# A nanobody against a VapC toxin, side chain by side chain

The target, a Brevundimonas VapC family toxin from a type II toxin-antitoxin system: MFYLDASIIVASVIREARTADVQDWWEAQRSDITFSAWTLTESISALSLRLRNGSITAAEKQNAVGFIRRIPNSYQRVPISEAHFLTAMRYTDQHELGLRAGDALHVAIAADFQHVVVTLDKKMADAANRLGVQVLLL

The starting nanobody: QVQLVEYGGGSVQAGGYLRLSCVASGSISSFDFMGWYRQAPGKERELVASITSDGSTDYADSVKGRFTISRDNAKNTVYLQMNSLKPEDTAVYYCAAYRLGRMLNPYWGQGTQVTVSS

Folding the sequences together gives this model.
């Protein structure tokens, strides 16, 4: 089971340098994909940031949010618990990892469900690997 | 490799109805959602209605209550029932089919003309 962070979702709903790579990978993995409410929240936040800084238009953001809203309920959404936040706190306390709080929460959720974290972020992938959490850097 | 073909377009008087169908050459159960778009001359293509693989529907405000989208997986077909048609509904109507991970590269049909006379 693959757990997607926000970087994967964003690359699939707006055109970026890595969009083609994400599309190719996702085509092969359609039935084994999961994410959380945190993945969706961060994705919307990232789209809002891109609108504020002029990287996308209002029409592009509206379209991308529309795609996220149309993700079928058949895709598994893993639940988030307080235990995930406590685990993320322990990960961010390890200062040598450089793992930001939002990324630490993704890694903590995926670790609890024994999922493989999928990300475009090299620093997040390195930190997850050092924590003994399975990760796939695209 | 999947082809989409629209049927059911034509000319009708205001207040009339039409039913569009979008027939896929392959299984529509492999798509995460499908939709109907329309484009009037000089305007941008706009989403009219969409239906997910689990049956959830969504509509543009301009057609809500008048149009109904549905799907028949056994026939690999998506329908658009258009009631209470207005001249403003005049456009080329396109079917689109999407997979997550390929949201920016859907499959498109060639389109069917709908003309509503006052």
């Amino acid at each position: 089971m693959f757990y997607l962070d926000a970087s994967i979702i964003v690359a699939s709903v707006i055109r970026e340098a890595r969009t083609a790579d994400v599309q190719d990978w996702w085509e092969a993995q359609r039935s084994d994909i999961t994410f959380s409410a945190w993945t969706l929240t961060e994705s919307i936040s990232a789209l809002s940031l891109r609108l504020r800084n002029g990287s996308i238009t209002a029409a592009e953001k509206q379209n991308a949010v529309g795609f996220i809203r149309r993700i079928p309920n058949s895709y598994q959404r893993v639940p988030i618990s307080e235990a995930h936040f406590l685990t993320a706190m322990r990960y961010t306390d390890q200062h040598e990892l450089g793992l930001r709080a939002g990324d630490a929460l993704h890694v903590a959720i995926a670790a609890d469900f024994q999922h493989v974290v999928v990300t475009l972020d090299k620093k997040m992938a390195d930190a997850a690997n050092r924590l003994g959490v399975q990760v796939l850097l695209l | 490799q999947v082809q989409l073909v629209e049927y059911g377009g034509g000319s009708v008087q205001a207040g009339g109805y039409l039913r569009l169908s979008c027939v896929a050459s392959g299984s529509i159960s492999s798509f995460d959602f499908m939709g109907w778009y329309r484009q009037a001359p000089g305007k941008e293509r706009e989403l009219v209605a969409s239906i997910t693989s689990d049956g959830s529907t969504d509509y543009a405000d301009s057609v809500k209550g008048r149009f109904t989208i549905s799907r028949d997986n056994a026939k690999n077909t998506v329908y658009l029932q258009m009631n209470s048609l207005k001249p403003e509904d005049t456009a080329v109507y396109y079917c689109a089919a999407y997979r997550l991970g390929r949201m920016l590269n859907p499959y498109w049909g060639q389109g069917t003309q709908v003309t509503v006379s006052s």

Residues are numbered sequentially along each chain, with no antibody numbering scheme. All structures and binding outcomes here were predicted from models of the complex, and none was measured.

The site had two sides. On one, the binder's CDR1 and CDR2 loops met target F67 and R70, on a helix, and the loop residues P72 and N73 beyond it. On the other, CDR3 reached across target V13 to R15 and a helix bearing Q23, W26 and E27. Each round tested replacements in the best design so far, called the reference.

## CDR3 and its neighbors

Round 1 tried T52S/R99W/L104A, and the predicted verdict was improved binding. In CDR3, R99 had paired with target E27 but also sat near the like-charged R30, whereas W99 found no lasting partner. Shrinking L104 to alanine gave up target V13, kept I14 and R15, and added a backbone hydrogen bond to S12. In CDR2, position 52 only grazed target R70 either way. Binder F33 also reached target P72 and framework L47 reached target N63, while binder D58 traded its salt bridge to R70 for simple contact. Less charge repulsion or a closer backbone fit may have helped, but the replacements could not be separated. All three entered the reference.

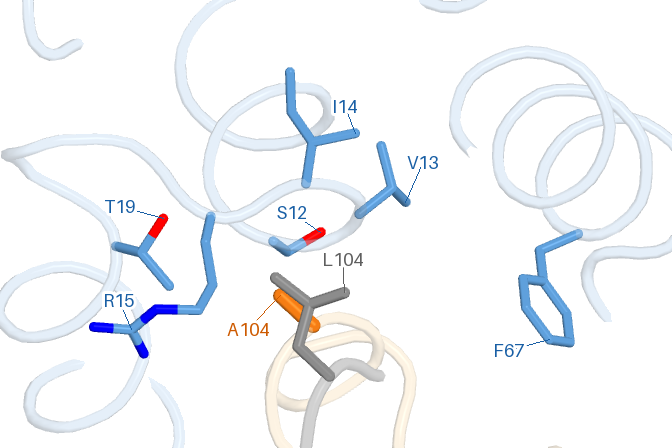
L104A beside target S12, V13, I14 and R15, with the old side chain gray, the new one orange and target residues blue. Each close-up shows one of several predicted models, with close polar atoms joined by dashes; the text follows the consensus of the predictions, so the two can differ.

## The loops around P72 and R70

Round 2 tried D32L in CDR1, which was predicted to weaken binding sharply. The aspartate had rested against target P72 and Y75 and hydrogen-bonded to Y75. Leucine still touched the tyrosine but could not make that bond. The binder's F33, L47 and D54 also lost their links to target P72, N63 and N73, respectively, suggesting that D32 helped seat this whole side.

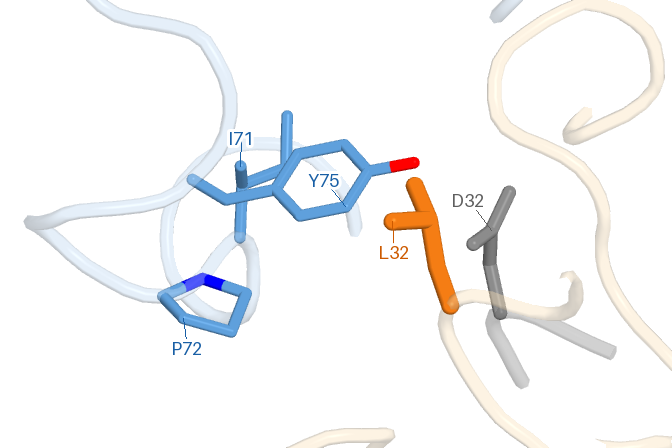
D32L with target I71, P72 and Y75.

In round 3, the predicted affinity of S50F/G101H came out about even with the reference. F50 exchanged a hydrogen bond to target R70 for contact with G66, F67 and R70. In CDR3, where glycine had hardly met the target, H101 lay against W26, E27 and R30 and hydrogen-bonded to E27. The extra contacts brought no net gain, and the reference stayed.

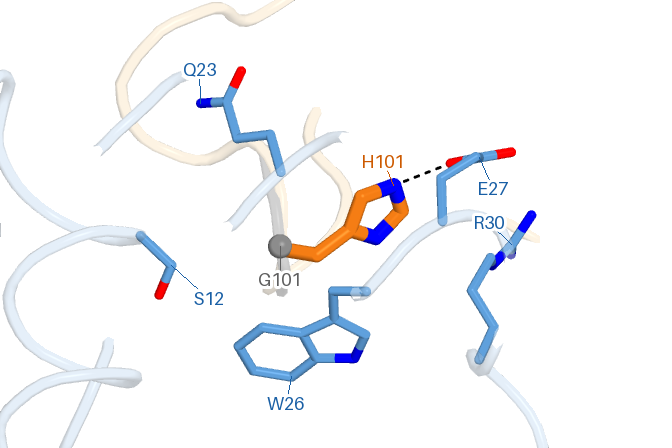
G101H with target Q23, W26, E27 and R30.

## The polar edge at Q23 and E27

Against the reference, round 4's S56E/R102I/Y107W was predicted to leave binding much the same. E56 kept the serine's contact and backbone hydrogen bond with target R70. I102 touched target E27 but surrendered the arginine's salt bridge to it, and W107 lost the tyrosine's faint contact there. Binder N105 also lost its bond to target Q23. This polar edge appeared tolerant, but nothing was carried forward.

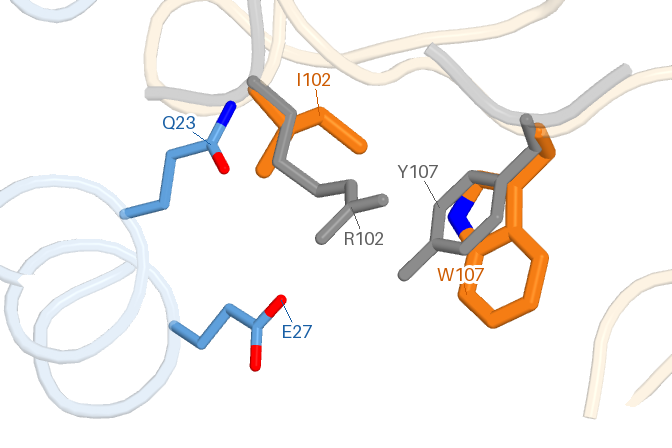
R102I and Y107W with target Q23 and E27.

For round 5's D58E/N105D, the computed verdict was reduced binding. The longer E58 formed a salt bridge with target R70, and D105 replaced hydrogen bonds to target R15 and Q23 with a salt bridge to R15. Binder L100 lost its backbone bond to target S12. Charged groups must shed water to pair up, which may be why the new bridges did not pay.

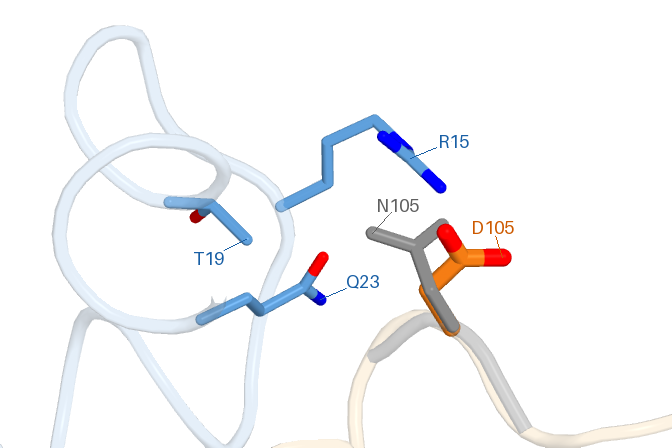
N105D with target R15, T19 and Q23.

Round 6 tested R102K alone, and it was predicted to leave binding essentially as it was. Lysine kept the positive charge but lost the salt bridge to target E27 and only brushed Q23. Together with round 4, this suggested that the bridge contributed little. The reference kept its arginine.

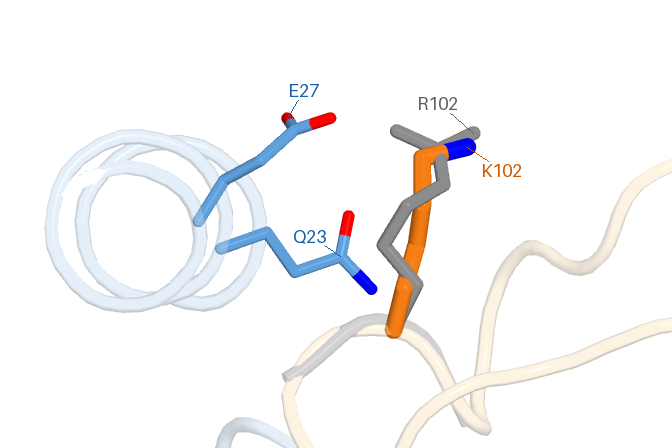
R102K with target Q23 and E27.

## Between W26 and Y75

The predicted affinity of round 7's D32N/S53R/G101D came out far behind the reference. The complex could not be modeled reliably, so the new contacts were unknown. N32 removed the charge from the partner of target Y75, R53 added bulk near target P72, and D101 put an acid near target W26 and E27. Any of these could have been responsible.

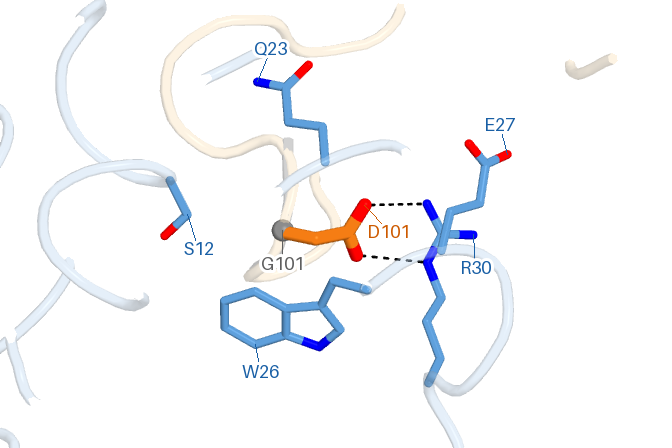
G101D with target S12, Q23, W26, E27 and R30.

Round 8's D32V/I51E/L100T was predicted to make a much poorer binder, again without a trustworthy placement. L100 had nestled among target W26, I71 and Y75, a hydrophobic patch that the smaller, more polar threonine might fill badly. But V32 could not hydrogen-bond through its side chain, and E51 put a charge at a CDR2 position that had scarcely touched the target, so the blame was unclear.

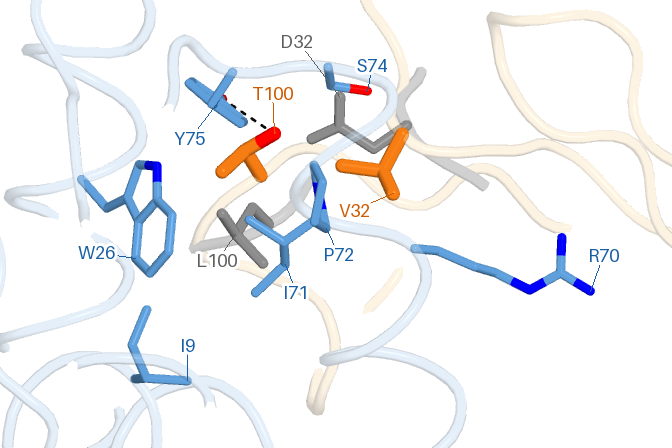
L100T and D32V with target W26, I71, P72 and Y75.

In round 9, the predicted verdict on S52K/L100Q was greatly reduced binding. No dependable arrangement emerged here either. Glutamine offered a polar amide to the leucine's hydrophobic patch, while K52 brought a positive charge near target R70. Both designs that lost L100 fared badly, hinting that the patch preferred a nonpolar partner, though neither tested it alone.

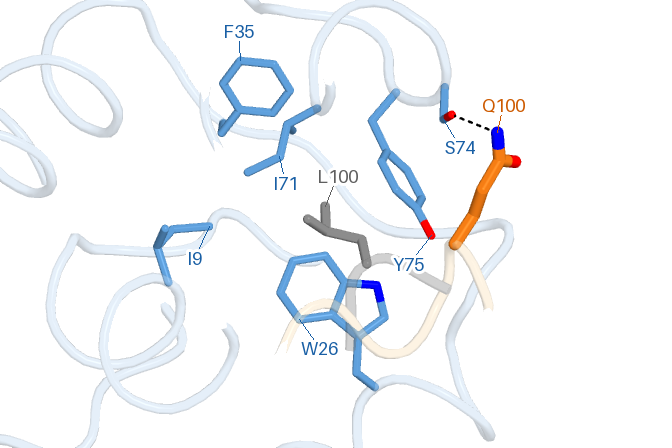
L100Q with target W26, F35, I71 and Y75.

Round 10 combined D32Q/S50A/G101L, which was predicted to weaken binding severely. Q32 kept the hydrogen bond to target Y75 but left P72, and A50 lost the bond to target R70. L101 reached into a largely hydrophobic pocket that included target L4, I8, W25, W26 and I33. Meanwhile, binder F33, L47 and D54 lost the same links as in round 2. Neither the filled pocket nor the Y75 bond was enough to sustain this combination.

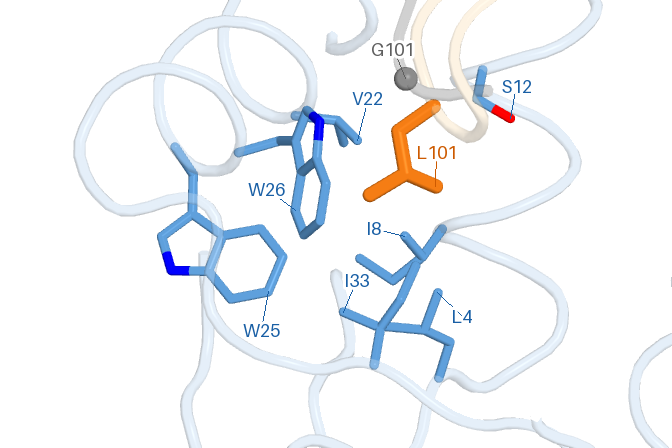
G101L with target L4, I8, W25, W26 and I33.

## The P72 and N73 loop

In round 11, the computed affinity of D54I/D58S came out well behind the reference, and the binder's position was too uncertain to read contacts from. D54 had leaned on target P72 and hydrogen-bonded to the backbone of N73, which an isoleucine side chain cannot do. S58 shortened and neutralized a neighbor of target R70. Either change could have loosened CDR2.

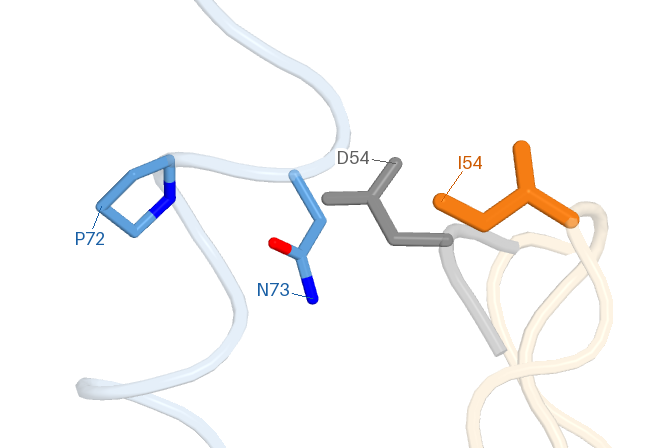
D54I with target P72 and N73.

Against the reference, round 12's D32W was predicted to leave a far poorer binder. Tryptophan touched target F67, I71 and P72 but abandoned Y75. The binder's F33 and D54 both came off target P72, and its L47 came off N63. The large ring seemed to gain its contacts at its neighbors' expense.

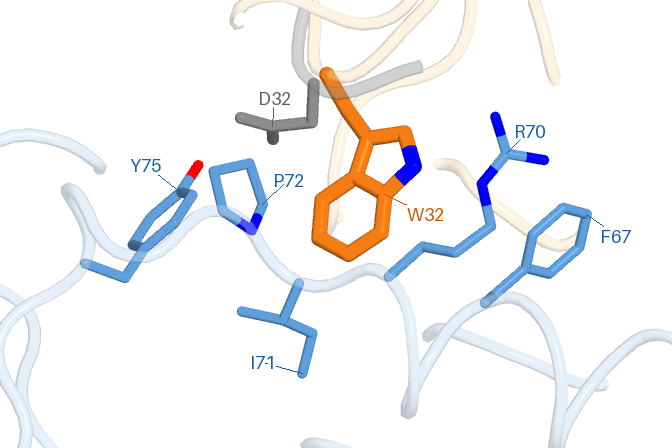
D32W with target F67, I71, P72 and Y75.

## The surface around V13 and F67

For round 13's F33I/R102F/M103P, the predicted verdict was much reduced binding, with no credible model of the complex. Binder F33 had spanned target F67, R70 and P72, and R102 had met target Q23 and E27. M103 had touched target V13 and F67 and made a backbone hydrogen bond to S12. Proline lacks a backbone NH and restricts loop shape, so it was one suspect, as was the loss of F33's ring.

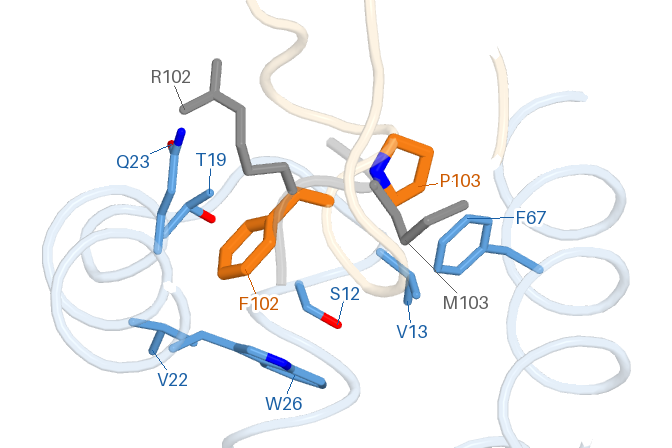
R102F and M103P with target S12, V13, Q23 and F67.

Round 14 tried M103I alone, which was predicted to strengthen binding. Isoleucine preserved the backbone bond to target S12 and the contacts with V13 and F67, while binder S50 newly touched F67. These similar contacts explained little, though a branched, less flexible side chain might cost less to hold in place. I103 joined the reference.

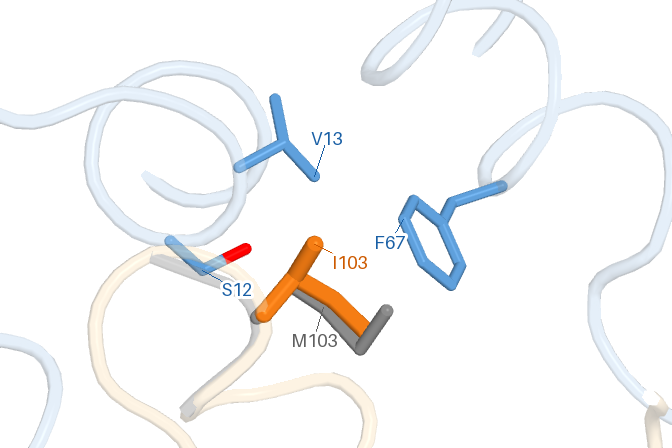
M103I with target S12, V13 and F67.

In round 15, the predicted affinity of D32M/S50G came out behind the reference. Like tryptophan, M32 left target Y75 for F67, I71 and P72. G50 lost the serine's hold on target F67 and R70, and binder F33 slipped off R70 and P72. The setback was milder than with the other replacements of D32, for no reason evident in the contacts.

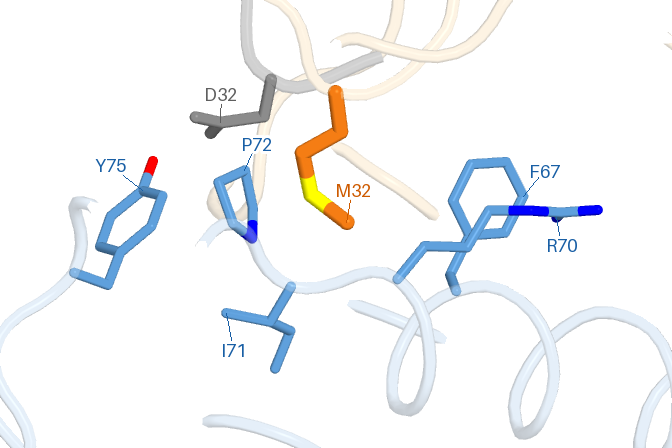
D32M with target F67, I71, P72 and Y75.

## The W26 pocket and CDR2

Round 16's S56P/G101L was predicted to make a better binder. P56 kept the contact and backbone bond with target R70, perhaps while stiffening CDR2, and binder S50 and S52 gained hydrogen bonds to that arginine. L101 settled against target L4, W26 and I33, where glycine had offered no side chain. Binder W99 also reached target W26, while L100 let go of it and of S12. The contrast with round 10 suggested that D32Q/S50A had caused the trouble there, although G101L was never tested alone. Both replacements entered the reference.

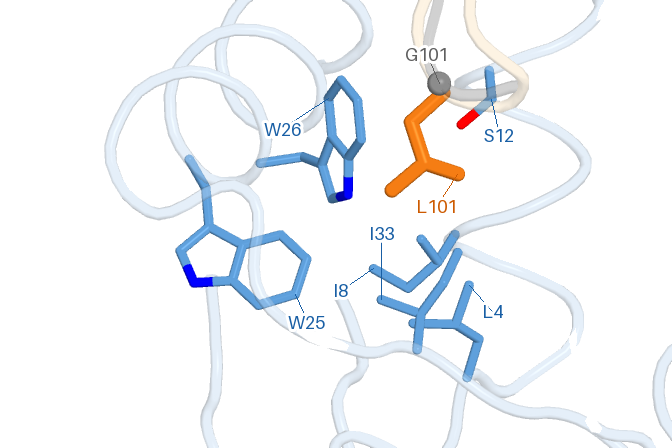
G101L with target L4, I8, W25, W26 and I33.

The computed verdict on round 17's D54K was sharply reduced binding. Lysine touched target N73 and S74, but the aspartate's hydrogen bond to the N73 backbone was gone. Binder positions 32, 33 and 54 all lost target P72. As in round 11, removing a short hydrogen-bond acceptor may have unseated the loops.

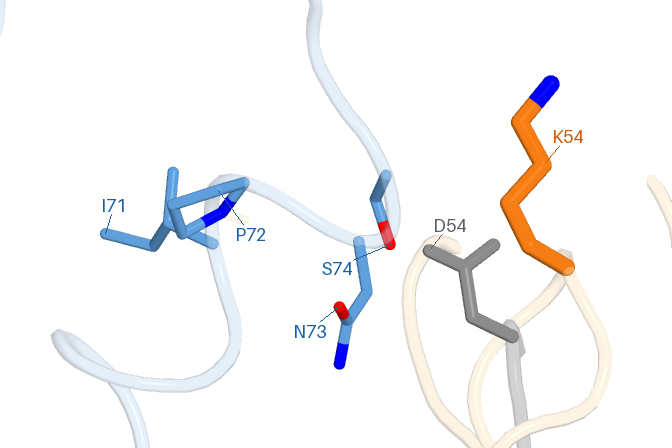
D54K with target P72, N73 and S74.

Round 18 tried S50E, which was predicted to weaken binding. Glutamate kept target F67 and swapped the serine's hydrogen bonds to R70 for a salt bridge, and binder D58 formed a bridge there too. However, binder S52 lost its bond to the R70 backbone, and L47 left target N63 and F67. A charge beside F67 apparently cost more than it returned.

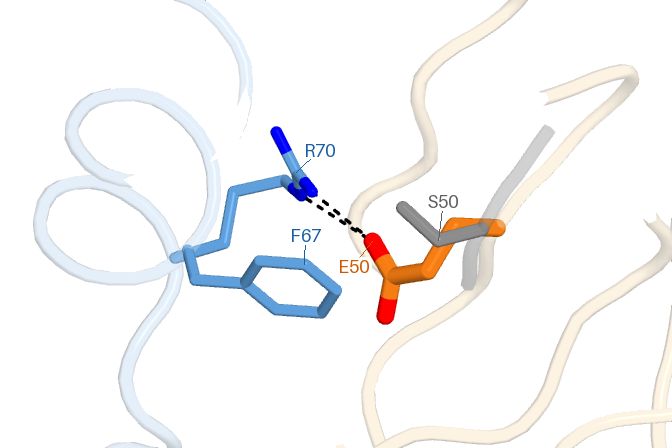
S50E with target F67 and R70.

## What this target wants

The best design came from round 16. It carried T52S/S56P/R99W/G101L/M103I/L104A, had a confidently modeled interface, and was predicted to bind far better than the start.

Its sequence: QVQLVEYGGGSVQAGGYLRLSCVASGSISSFDFMGWYRQAPGKERELVASISSDGPTDYADSVKGRFTISRDNAKNTVYLQMNSLKPEDTAVYYCAAYWLLRIANPYWGQGTQVTVSS

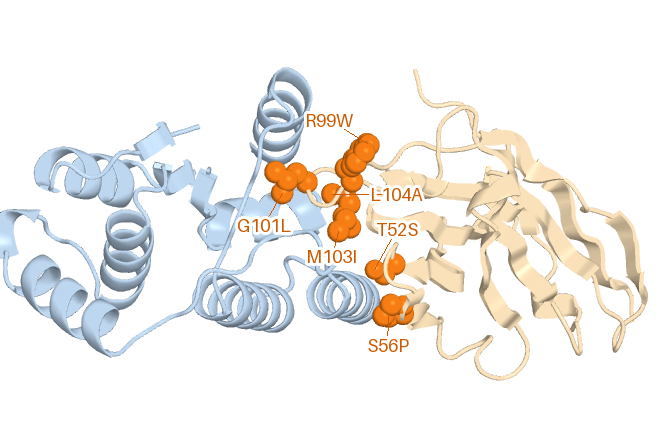
The final complex, with the target pale blue, the binder pale orange and side chains that differ from the start as orange spheres.

The predictions favored short acids at binder positions 32 and 54, hydrogen-bonding to target Y75 and the N73 backbone, with binder F33 lying across target F67, R70 and P72. Every design that replaced either aspartate fell behind. Around target R70, they favored the binder's S50, S52 and P56, and no design that added a salt bridge to that arginine came out ahead.

In CDR3, the models favored hydrophobic side chains: L100 against target I71 and Y75, L101 against L4, W26 and I33, and I103 against V13 and F67. Only I103 was shown to help on its own. W99 beside target W26 and a small A104, with its backbone bonded to target S12, completed the fit, while binder position 102 tolerated losing its salt bridge.

The predictions argued against replacing D32 or D54 and against glutamate at 50, and less firmly against polar residues at 100 or proline at 103. Above all, they disfavored new contacts that came at the cost of the binder's hold on target P72.